A surface that mixes exposed charges with a few nonpolar side chains sets a binder a double problem: it must cover the greasy patches while repaying each polar group for the water it displaces. The site considered here, on a BlaI/MecI/CopY family transcriptional regulator from Clostridium thermarum, is such a surface, assembled from helices, strands and loops. All structures and binding effects described here are computed, and none has been tested by experiment.

Target sequence: MSKYNISEAEWKVMECLWKNDSLTLKQISEELKDTKWSYTTIRTMVTRLMEKGAIGADKSSTSNFKYYALAPEKECKLEETRSFLKRVFGGSISTMVATLAKQETLSKEEVAELKKIIENMEGDQ

Starting antibody Fv: VH: EVQLVESGGGLVQPGGSLRLSCAASGFTISDYLMHWVRQAPGKGLEWVAKINALTGNTYYADSVKGRFTISADTSKNTAYLQMNSLRAEDTAVYYCSRSNPRSSSYPFDYWGQGTLVTVSS VL: DIQMTQSPSSLSASVGDRVTITCRASQDIDDELAWYQQKPGKAPKLLIYSASTLQSGVPSRFSGSRSGTDFTLTISSLQPEDFATYYCQQRYKGSTYTFGQGTKVEIK

Backbone model:
């Protein structure tokens, strides 16, 4: 269960703010120009994210607020991943990996990376 | 009385590793972005990495991606730079600095005095 | 990446002179530019942020201005303590940070 309940659309705004220190609405719009979302749509998502406590605003200028992330990216990604795994794979990472392996969707490079990650977990974590 | 004190610099051979520390006092690092900036002898300033200690987000200059890892321990009020696979071109004074993520109007307002890293074969 | 081209690379001046240093961004960066002073063996010190806003405690003889992608640091009357190297820095959106190569101001 996500602490912040960030929607898929709102996630794109969060990615902008995790990538950057702080942004005005104009700058968020520029980062998300490929979505073709209106300024009003972006403002609505920013307002909702503020209400959820996921972002804050620097109000030193009354006409040009800068917004910044408060929600930790790593926690949000972990919660989203757990939610997805629970909903789609019954909470089983091994079931997810097995599904991907059966569909031949993993490259040799991806398999090697996964092996390294697993080995590091055993010796590190 | 904001202070940033770097430590951990020294002489290391190419391919070696070092871990730099930046001990902060007079403020709480979880309220700031923490940065590493380096300066090769006789050269200009080069930004290396940042961490948002509140959100955990990290970013790296292309020249160090995959080799350097920035981290923070908020309980010790300290930021770190783990430098692996060091090269001669990594030879520099490494400065720690901060910026305020709640106000992007404030760039790097406080800097440490730096710690020298020498990578020599 | 955003490149910052700073000129001149060095200059010689006398106490009391007006000194002007320029920095050009390779793209529009709004006013997201800072100026730093660095003396030999010391860390950089923030002078100006947001292109033209003077940092607290910095003498009023320092000023900054912007024209498009061209940024200017001006020292209206050079003092002995102002002989140093000056750097501009962009922080556009905070995604990357690029410094100019520096301008060394030397005593004539």
């Amino acid at each position: 269960m996500s602490k912040y309940n960030i929607s898929e659309a709102e996630w794109k705004v969060m990615e902008c703010l995790w990538k950057n220190d702080s942004l005005t609405l104009k700058q968020i719009s520029e980062e998300l120009k490929d979505t073709k979302w209106s300024y009003t749509t972006i403002r609505t998502m920013v307002t909702r994210l503020m209400e959820k406590g996921a972002i804050g605003a620097d109000k030193s200028s009354t006409s040009n607020f800068k917004y910044y992330a408060l929600a930790p990216e790593k926690e949000c990604k972990l919660e989203e991943t757990r939610s997805f795994l629970k909903r789609v794979f019954g909470g089983s990472i091994s079931t997810m990996v097995a599904t991907l392996a059966k569909q031949e969707t993993l490259s040799k490079e991806e398999v090697a990376e996964l092996k390294k990650i697993i080995e590091n977990m055993e010796g590190d974590q | 009385e904001v202070q940033l004190v770097e430590s951990g610099g020294g002489l290391v051979q190419p391919g070696g590793s070092l871990r730099l520390s930046c001990a902060a006092s007079g403020f709480t690092i979880s309220d700031y972005l923490m940065h590493w900036v380096r300066q090769a002898p006789g050269k200009g300033l080069e930004w290396v990495a940042k961490i948002n200690a509140l959100t955990g987000n990290t970013y790296y200059a292309d020249s160090v991606k995959g080799r350097f890892t920035i981290s923070a321990d908020t309980s010790k009020n300290t930021a770190y730079l783990q430098m692996n696979s060091l090269r001669a071109e990594d030879t520099a004074v490494y400065y720690c600095s901060r910026s305020n993520p709640r106000s992007s109007s404030y760039p790097f307002d406080y800097w440490g005095q730096g710690t020298l890293v020498t990578v020599s074969s | 990446d955003i490149q910052m081209t700073q000129s001149p690379s060095s200059l010689s001046a006398s106490v009391g002179d007006r000194v002007t240093i320029t920095c050009r961004a390779s793209q529009d960066i709004d006013d997201e530019l800072a100026w730093y002073q660095q003396k030999p063996g010391k860390a950089p010190k923030l002078l100006i942020y947001s292109a033209s806003t003077l940092q607290s405690g910095v003498p009023s003889r320092f000023s900054g201005s912007r024209s498009g992608t061209d940024f200017t640091l001006t020292i209206s009357s050079l003092q002995p303590e102002d002989f140093a190297t000056y750097y501009c820095q962009q922080r556009y959106k905070g995604s990357t940070y690029t410094f100019g190569q520096g301008t060394k101001v030397e005593i004539k």

Numbering is sequential along each chain. Binder residues are marked VH or VL, and unmarked residues belong to the target. At the outset, VH Lys50, VL Arg91 and VL Tyr97 converge on Asp21 in a target loop. VH Arg102 rests on Tyr68 in a strand, while VL Lys93 lies along Leu23 and Gln27 and pairs with Glu30 and Glu31. Each variant is built on and compared with the incumbent, the best design so far.

VH Arg102Ala with VL Gly94Asp likely disfavors complex formation. The variant has no reliable modeled pose, so explanations are inferences. Alanine cannot cover Tyr68 as the CDR-H3 arginine does, and the CDR-L3 aspartate would bring negative charge near Asp21.

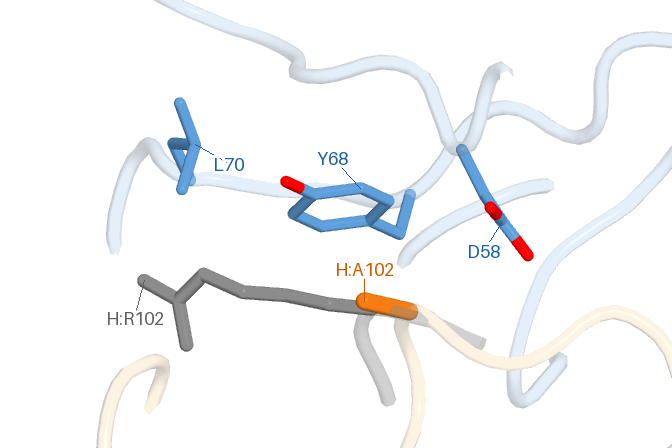
VH Arg102Ala is shown with target Asp58, Tyr68 and Leu70, with the old side chain gray, the new one orange and target residues blue. In every panel, a dashed line is a polar contact in that particular model; the description keeps to bonds found in a majority of the models.

The predicted affinity conferred by VH Pro101Tyr and VH Ser103Arg exceeds that of the incumbent, and both swaps are kept. The proline only grazes Ser22 and Tyr68, whereas the tyrosine packs against Tyr68, plausibly burying more surface. The arginine, like the serine before it, merely brushes Asp58. VL Glu32 loses its hydrogen bond to Gln27.

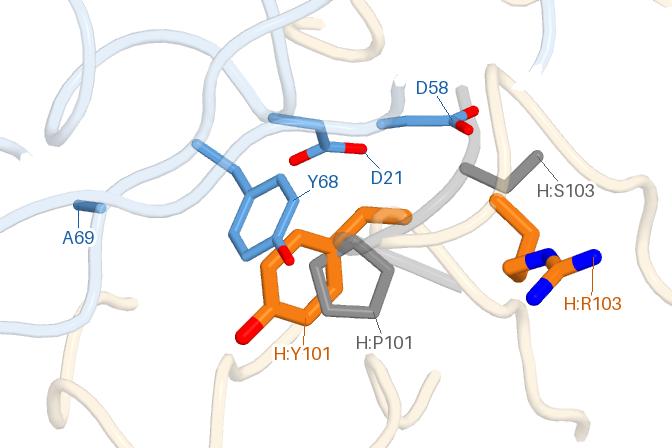
VH Pro101Tyr and Ser103Arg are shown with target Asp21, Asp58, Tyr68 and Ala69.

Binding with VH Arg102Glu, VL Arg91Gln and VL Tyr97Asp is predicted to worsen greatly, and no dependable pose emerges. The swaps remove the arginine on Tyr68, withdraw a positive charge near Asp21, and replace a hydrogen-bond partner of Asp21 with a carboxylate that may repel it.

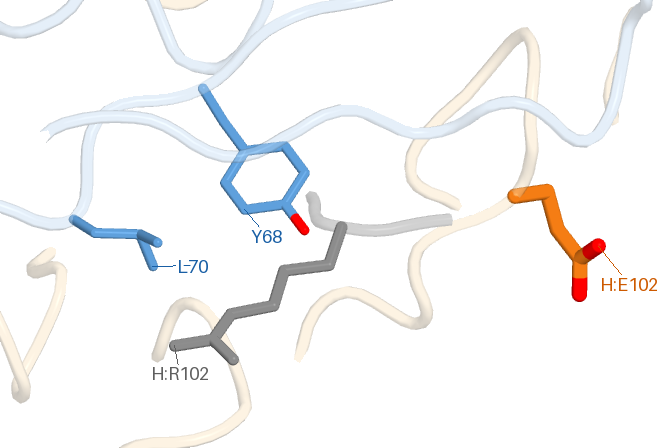
VH Arg102Glu, overlaid on the incumbent's pose, is shown with target Tyr68 and Leu70.

VH Ser104His with VL Asp30Asn yields a binder expected to grip the target about as firmly as the incumbent, which stays. A backbone hydrogen bond from VH Ser104 to Asp58 gives way to histidine packing on Lys66, perhaps an even trade. VL position 30 makes no lasting contact in either form.

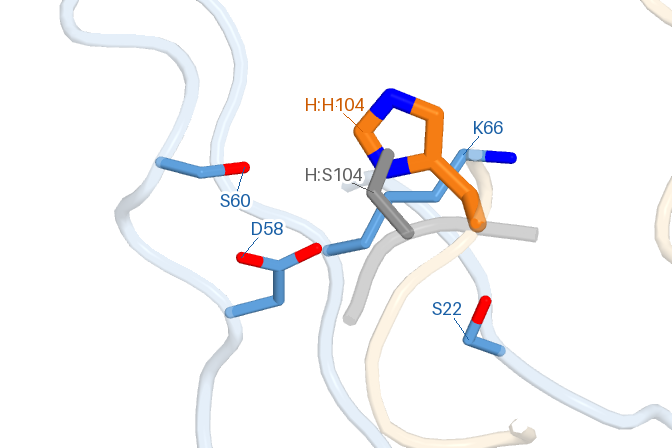
VH Ser104His is shown with target Ser22, Asp58, Ser60 and Lys66.

Should VH Lys50Asn and VL Lys93His be made, predicted recognition deteriorates sharply, leaving the pose uncertain. In the incumbent, the VH lysine forms a salt bridge with Asp21, and the VL lysine forms one with Glu31 while lying against Asn20, Leu23 and Gln27. The shorter, largely neutral replacements would be unlikely to preserve either charge pair.

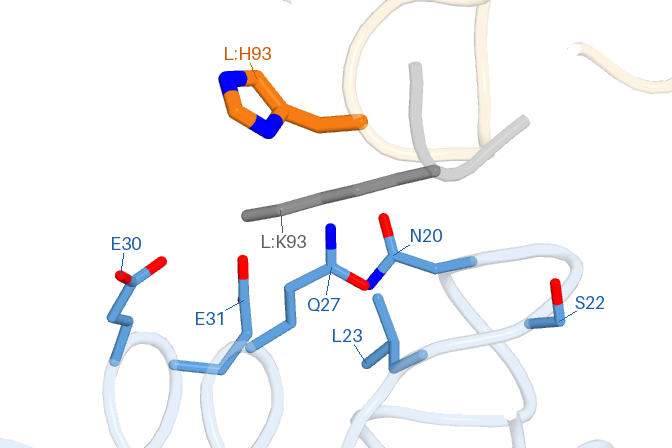
VL Lys93His, overlaid on the incumbent's pose, is shown with target Asn20, Leu23, Gln27, Glu30 and Glu31.

VH Thr55Asp with VH Arg102Tyr likely disfavors complex formation strongly, and the complex cannot be placed with confidence. The CDR-H2 threonine sits against Ala69 and Leu70 and shares a backbone hydrogen bond with Glu73, an unpromising setting for an acid. Losing the arginine on Tyr68 may also contribute.

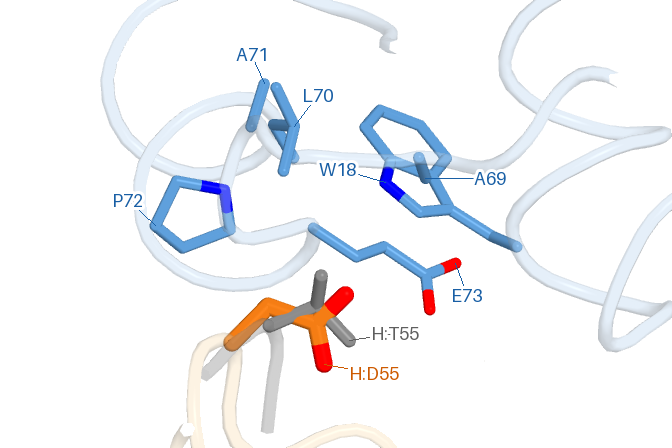
VH Thr55Asp, overlaid on the incumbent's pose, is shown with target Trp18, Ala69, Leu70 and Glu73.

The computed affinity conferred by VH Leu33Phe, VL Gly94Arg and VL Tyr97Glu roughly equals that of the incumbent, so none is adopted. Phenylalanine packs against Asp21 as leucine does. The arginine gains a salt bridge to Asp21 and a hydrogen bond to Ser22, but approaches the positive Lys66. The glutamate trades a hydrogen bond to Asp21 for a like-charge encounter, and VL Lys93 slips off Leu23 and Gln27. Gains and losses may cancel.

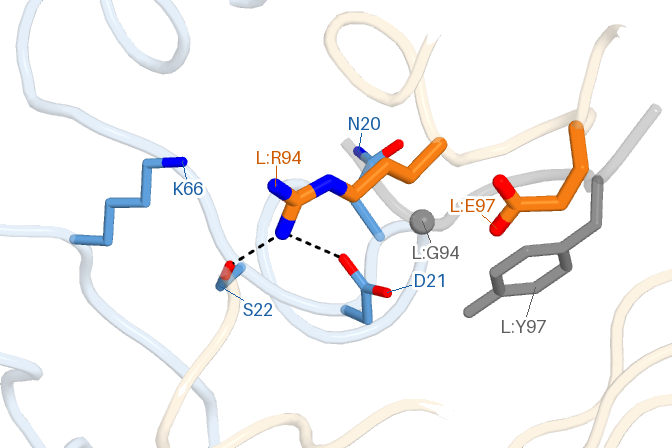
VL Gly94Arg and Tyr97Glu are shown with target Asn20, Asp21, Ser22 and Lys66.

Modeled binding with VH Ser105Asn and VL Ser95Asp worsens greatly, with no trustworthy pose. The VH serine has no persistent contact and the VL serine only skims Lys19 and Asn20, so the contacts do not explain the loss.

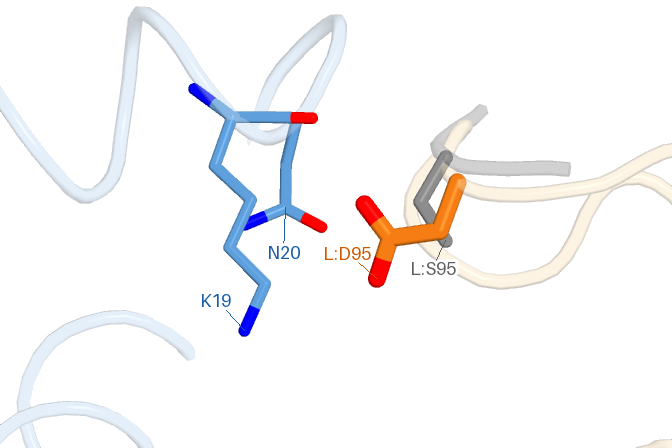
VL Ser95Asp, overlaid on the incumbent's pose, is shown with target Lys19 and Asn20.

VH Ser104Pro with VL Glu32Asp yields a binder predicted to grip more firmly, and it becomes the incumbent. The serine's backbone hydrogen bond to Asp58 is replaced by a ring nestled among Ser22, Asp58, Lys66 and Tyr68, which may also stiffen CDR-H3. The shorter acid in CDR-L1 preserves a salt bridge to Lys66. These features appear to outweigh CDR-H2 contacts lost at Trp18, Leu70 and Glu73.

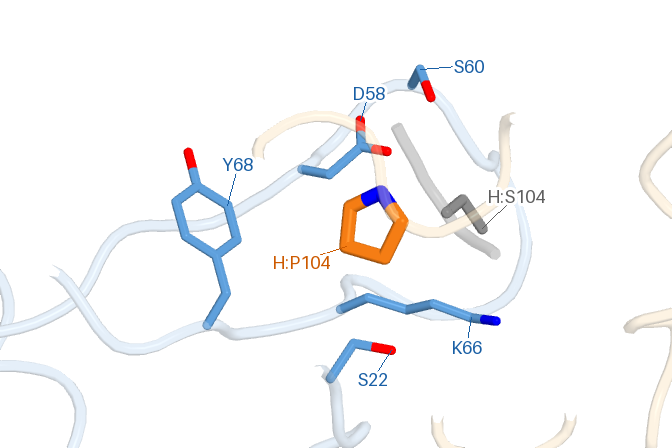
VH Ser104Pro is shown with target Ser22, Asp58, Lys66 and Tyr68.

Should VL Asp32Gly and VL Tyr92Phe be made, recognition is expected to deteriorate severely, and the pose becomes unreliable. Glycine cannot keep the salt bridge to Lys66. That seems the likelier cause, since the tyrosine has only a glancing contact with Gln27, but the swaps are not tested apart.

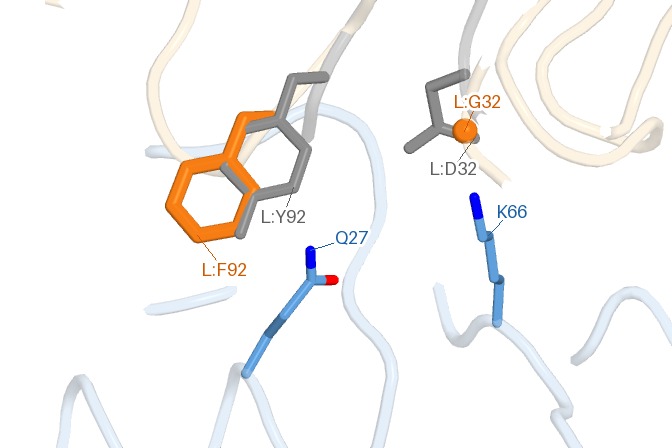
VL Asp32Gly and Tyr92Phe are shown with target Gln27 and Lys66.

VH Ala53Leu with VL Lys93Tyr likely favors complex formation, and both are carried forward. Tyrosine keeps the packing on Leu23 and Gln27 but gives up the Glu31 salt bridge, the Asn20 contact and backbone hydrogen bonds to Asp21 and Ser22. VH position 53 stays out of steady contact, yet nearby VH Asn52 and VH Tyr59 gain hydrogen bonds to Asp21, and VH Leu54 meets Leu70. The benefit may therefore be partly indirect.

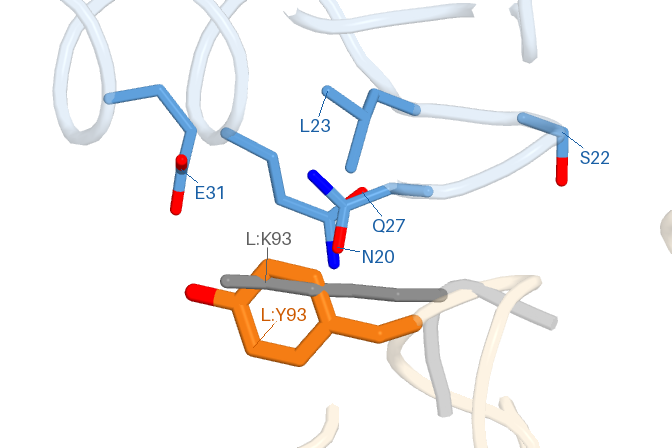
VL Lys93Tyr is shown with target Asn20, Leu23, Gln27 and Glu31.

The predicted affinity conferred by VH Arg102His and VH Arg103Asp trails far behind that of the incumbent, and no credible pose is found. Histidine lacks the reach of the arginine lying on Tyr68, and aspartate would set a like charge near Asp58.

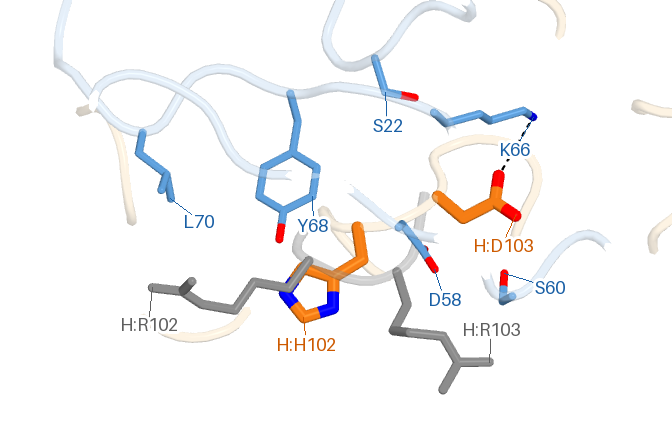
VH Arg102His and Arg103Asp are shown with target Asp58, Lys66, Tyr68 and Leu70.

Binding with VH Leu33Val, VH Leu54Lys and VH Phe108Met is predicted to improve, making this variant the incumbent. Lysine packs against Leu70 as leucine does, presumably through its methylene groups. Valine gives up a faint contact with Asp21, and VH position 108 has no steady contact before or after. The gain may lie elsewhere: VH Thr55 settles on Ala69, VH Tyr101 packs on Tyr68, and VH Ser105 gains a hydrogen bond to Asp58.

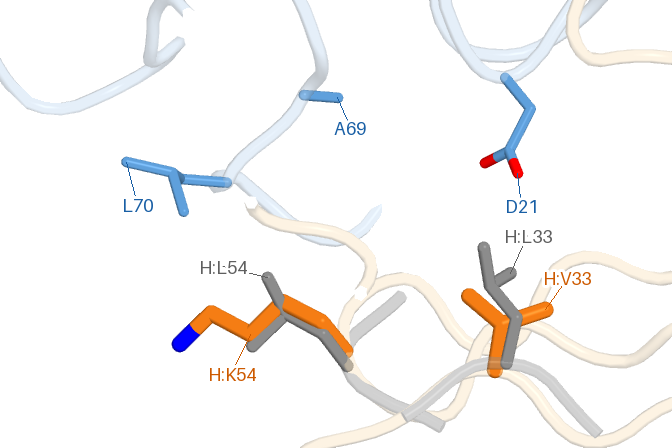
VH Leu54Lys and Leu33Val are shown with target Asp21, Ala69 and Leu70.

VH Tyr101Pro with VL Tyr93Lys yields a binder expected to grip less firmly. The restored lysine recovers its Glu31 salt bridge, but the proline scarcely reaches Tyr68. VH Lys54 also leaves Leu70, and VL Asp28 loses a salt bridge to Lys26. The recovered charge pair apparently cannot offset these losses.

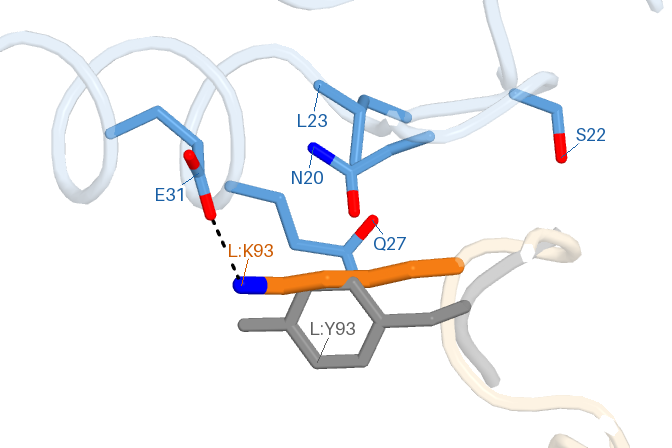
VL Tyr93Lys is shown with target Asn20, Leu23, Gln27 and Glu31.

Should VH Lys54Arg, VH Ser105Ala and VL Gly94Asn be made, modeled recognition deteriorates. Arginine stays on Leu70 and adds a hydrogen bond to its backbone. Alanine keeps the backbone bond to Asp58 but lacks the hydroxyl that also engages it. Asparagine forfeits the glycine's backbone hydrogen bonds to Asn20 and Ser22, perhaps because a side chain alters the loop's path.

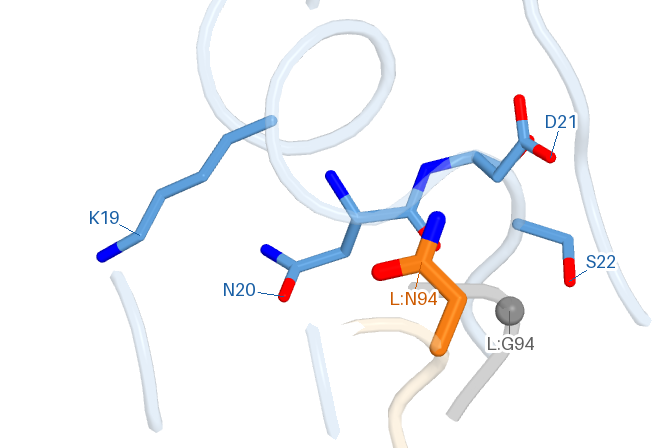
VL Gly94Asn is shown with target Lys19, Asn20, Asp21 and Ser22.

VH Tyr101Pro with VH Pro104Ser likely disfavors complex formation by a wide margin. Neither restored residue holds a steady contact, so their packing around Tyr68 disappears. The pose shifts and CDR-H2 leaves Ala69 and Leu70, suggesting that the two CDR-H3 rings together help orient the whole Fv.

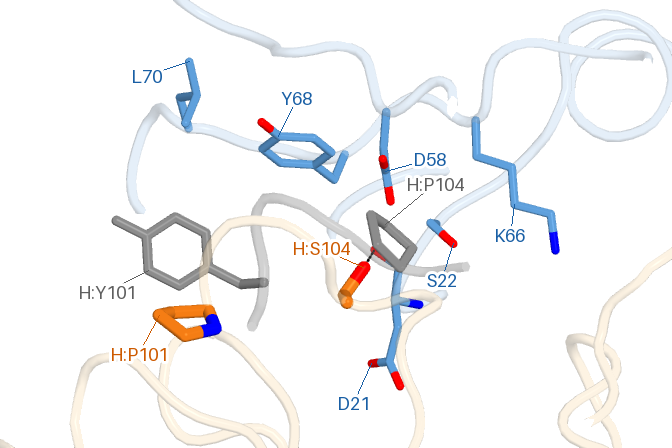
VH Pro104Ser and Tyr101Pro are shown with target Ser22, Asp58, Lys66 and Tyr68.

The computed affinity conferred by VH Tyr101Phe, VL Asp30Phe and VL Tyr93Phe trails that of the incumbent. The rings replacing tyrosines keep their packing partners. VL Phe30 exchanges a hydrogen bond to Asn64 for packing on Lys26 and Gln27, while the bonds from VL Asp28 to Lys26 and from the VH Ser105 side chain to Asp58 lapse. The added nonpolar contact seems not to repay the polar losses.

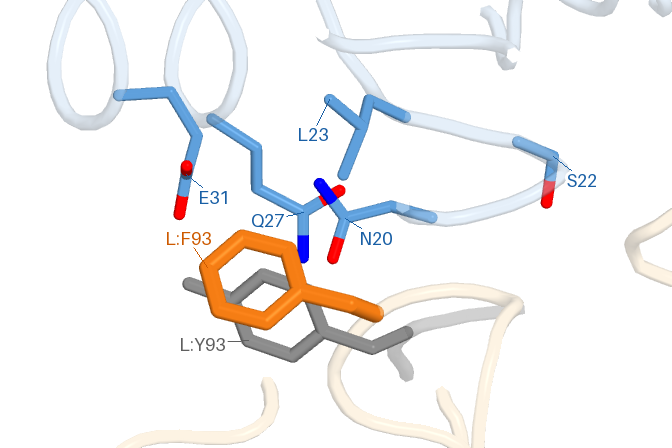
VL Tyr93Phe is shown with target Asn20, Leu23, Gln27 and Glu31.

The best design overall carries VH Leu33Val, Ala53Leu, Leu54Lys, Pro101Tyr, Ser103Arg, Ser104Pro and Phe108Met, together with VL Glu32Asp and Lys93Tyr. It is predicted to bind far better than the starting Fv, through a confidently modeled interface.

Final sequence: VH: EVQLVESGGGLVQPGGSLRLSCAASGFTISDYVMHWVRQAPGKGLEWVAKINLKTGNTYYADSVKGRFTISADTSKNTAYLQMNSLRAEDTAVYYCSRSNYRRPSYPMDYWGQGTLVTVSS VL: DIQMTQSPSSLSASVGDRVTITCRASQDIDDDLAWYQQKPGKAPKLLIYSASTLQSGVPSRFSGSRSGTDFTLTISSLQPEDFATYYCQQRYYGSTYTFGQGTKVEIK

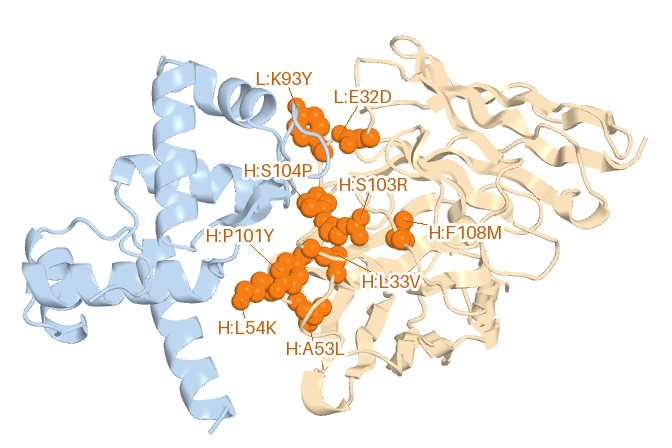
The whole final complex is shown with the target pale blue, the binder pale orange and side chains that differ from the start as orange spheres.

Because the swaps come in groups, the preferences at single positions are inferences. The predictions favor a binder that covers Tyr68 with a tyrosine at VH 101, an arginine at VH 102 and a proline at VH 104, with the hydroxyl of VH Ser105 engaging Asp58. Every variant that replaces VH Arg102 fares worse, though always alongside another swap. Asp21 is best met by a positive charge and hydrogen-bond donors, supplied by VH Lys50, VH Asn52 and VH Tyr59. Leu70 and Ala69 suit the aliphatic portions of VH Lys54 and VH Thr55.

In the light chain, the predictions favor acids at VL 28 and VL 32 opposite Lys26 and Lys66, a hydrogen-bonding side chain at VL 30 facing Asn64, and a tyrosine at VL 93 over Leu23 and Gln27. A glycine at VL 94 and a serine at VL 95 let the backbone pair with the loop around Asn20. The predictions argue against placing uncompensated acids near Asp21, Asp58 or Glu73, stripping the CDR-H3 rings away from Tyr68, and trading established polar pairs for nonpolar bulk.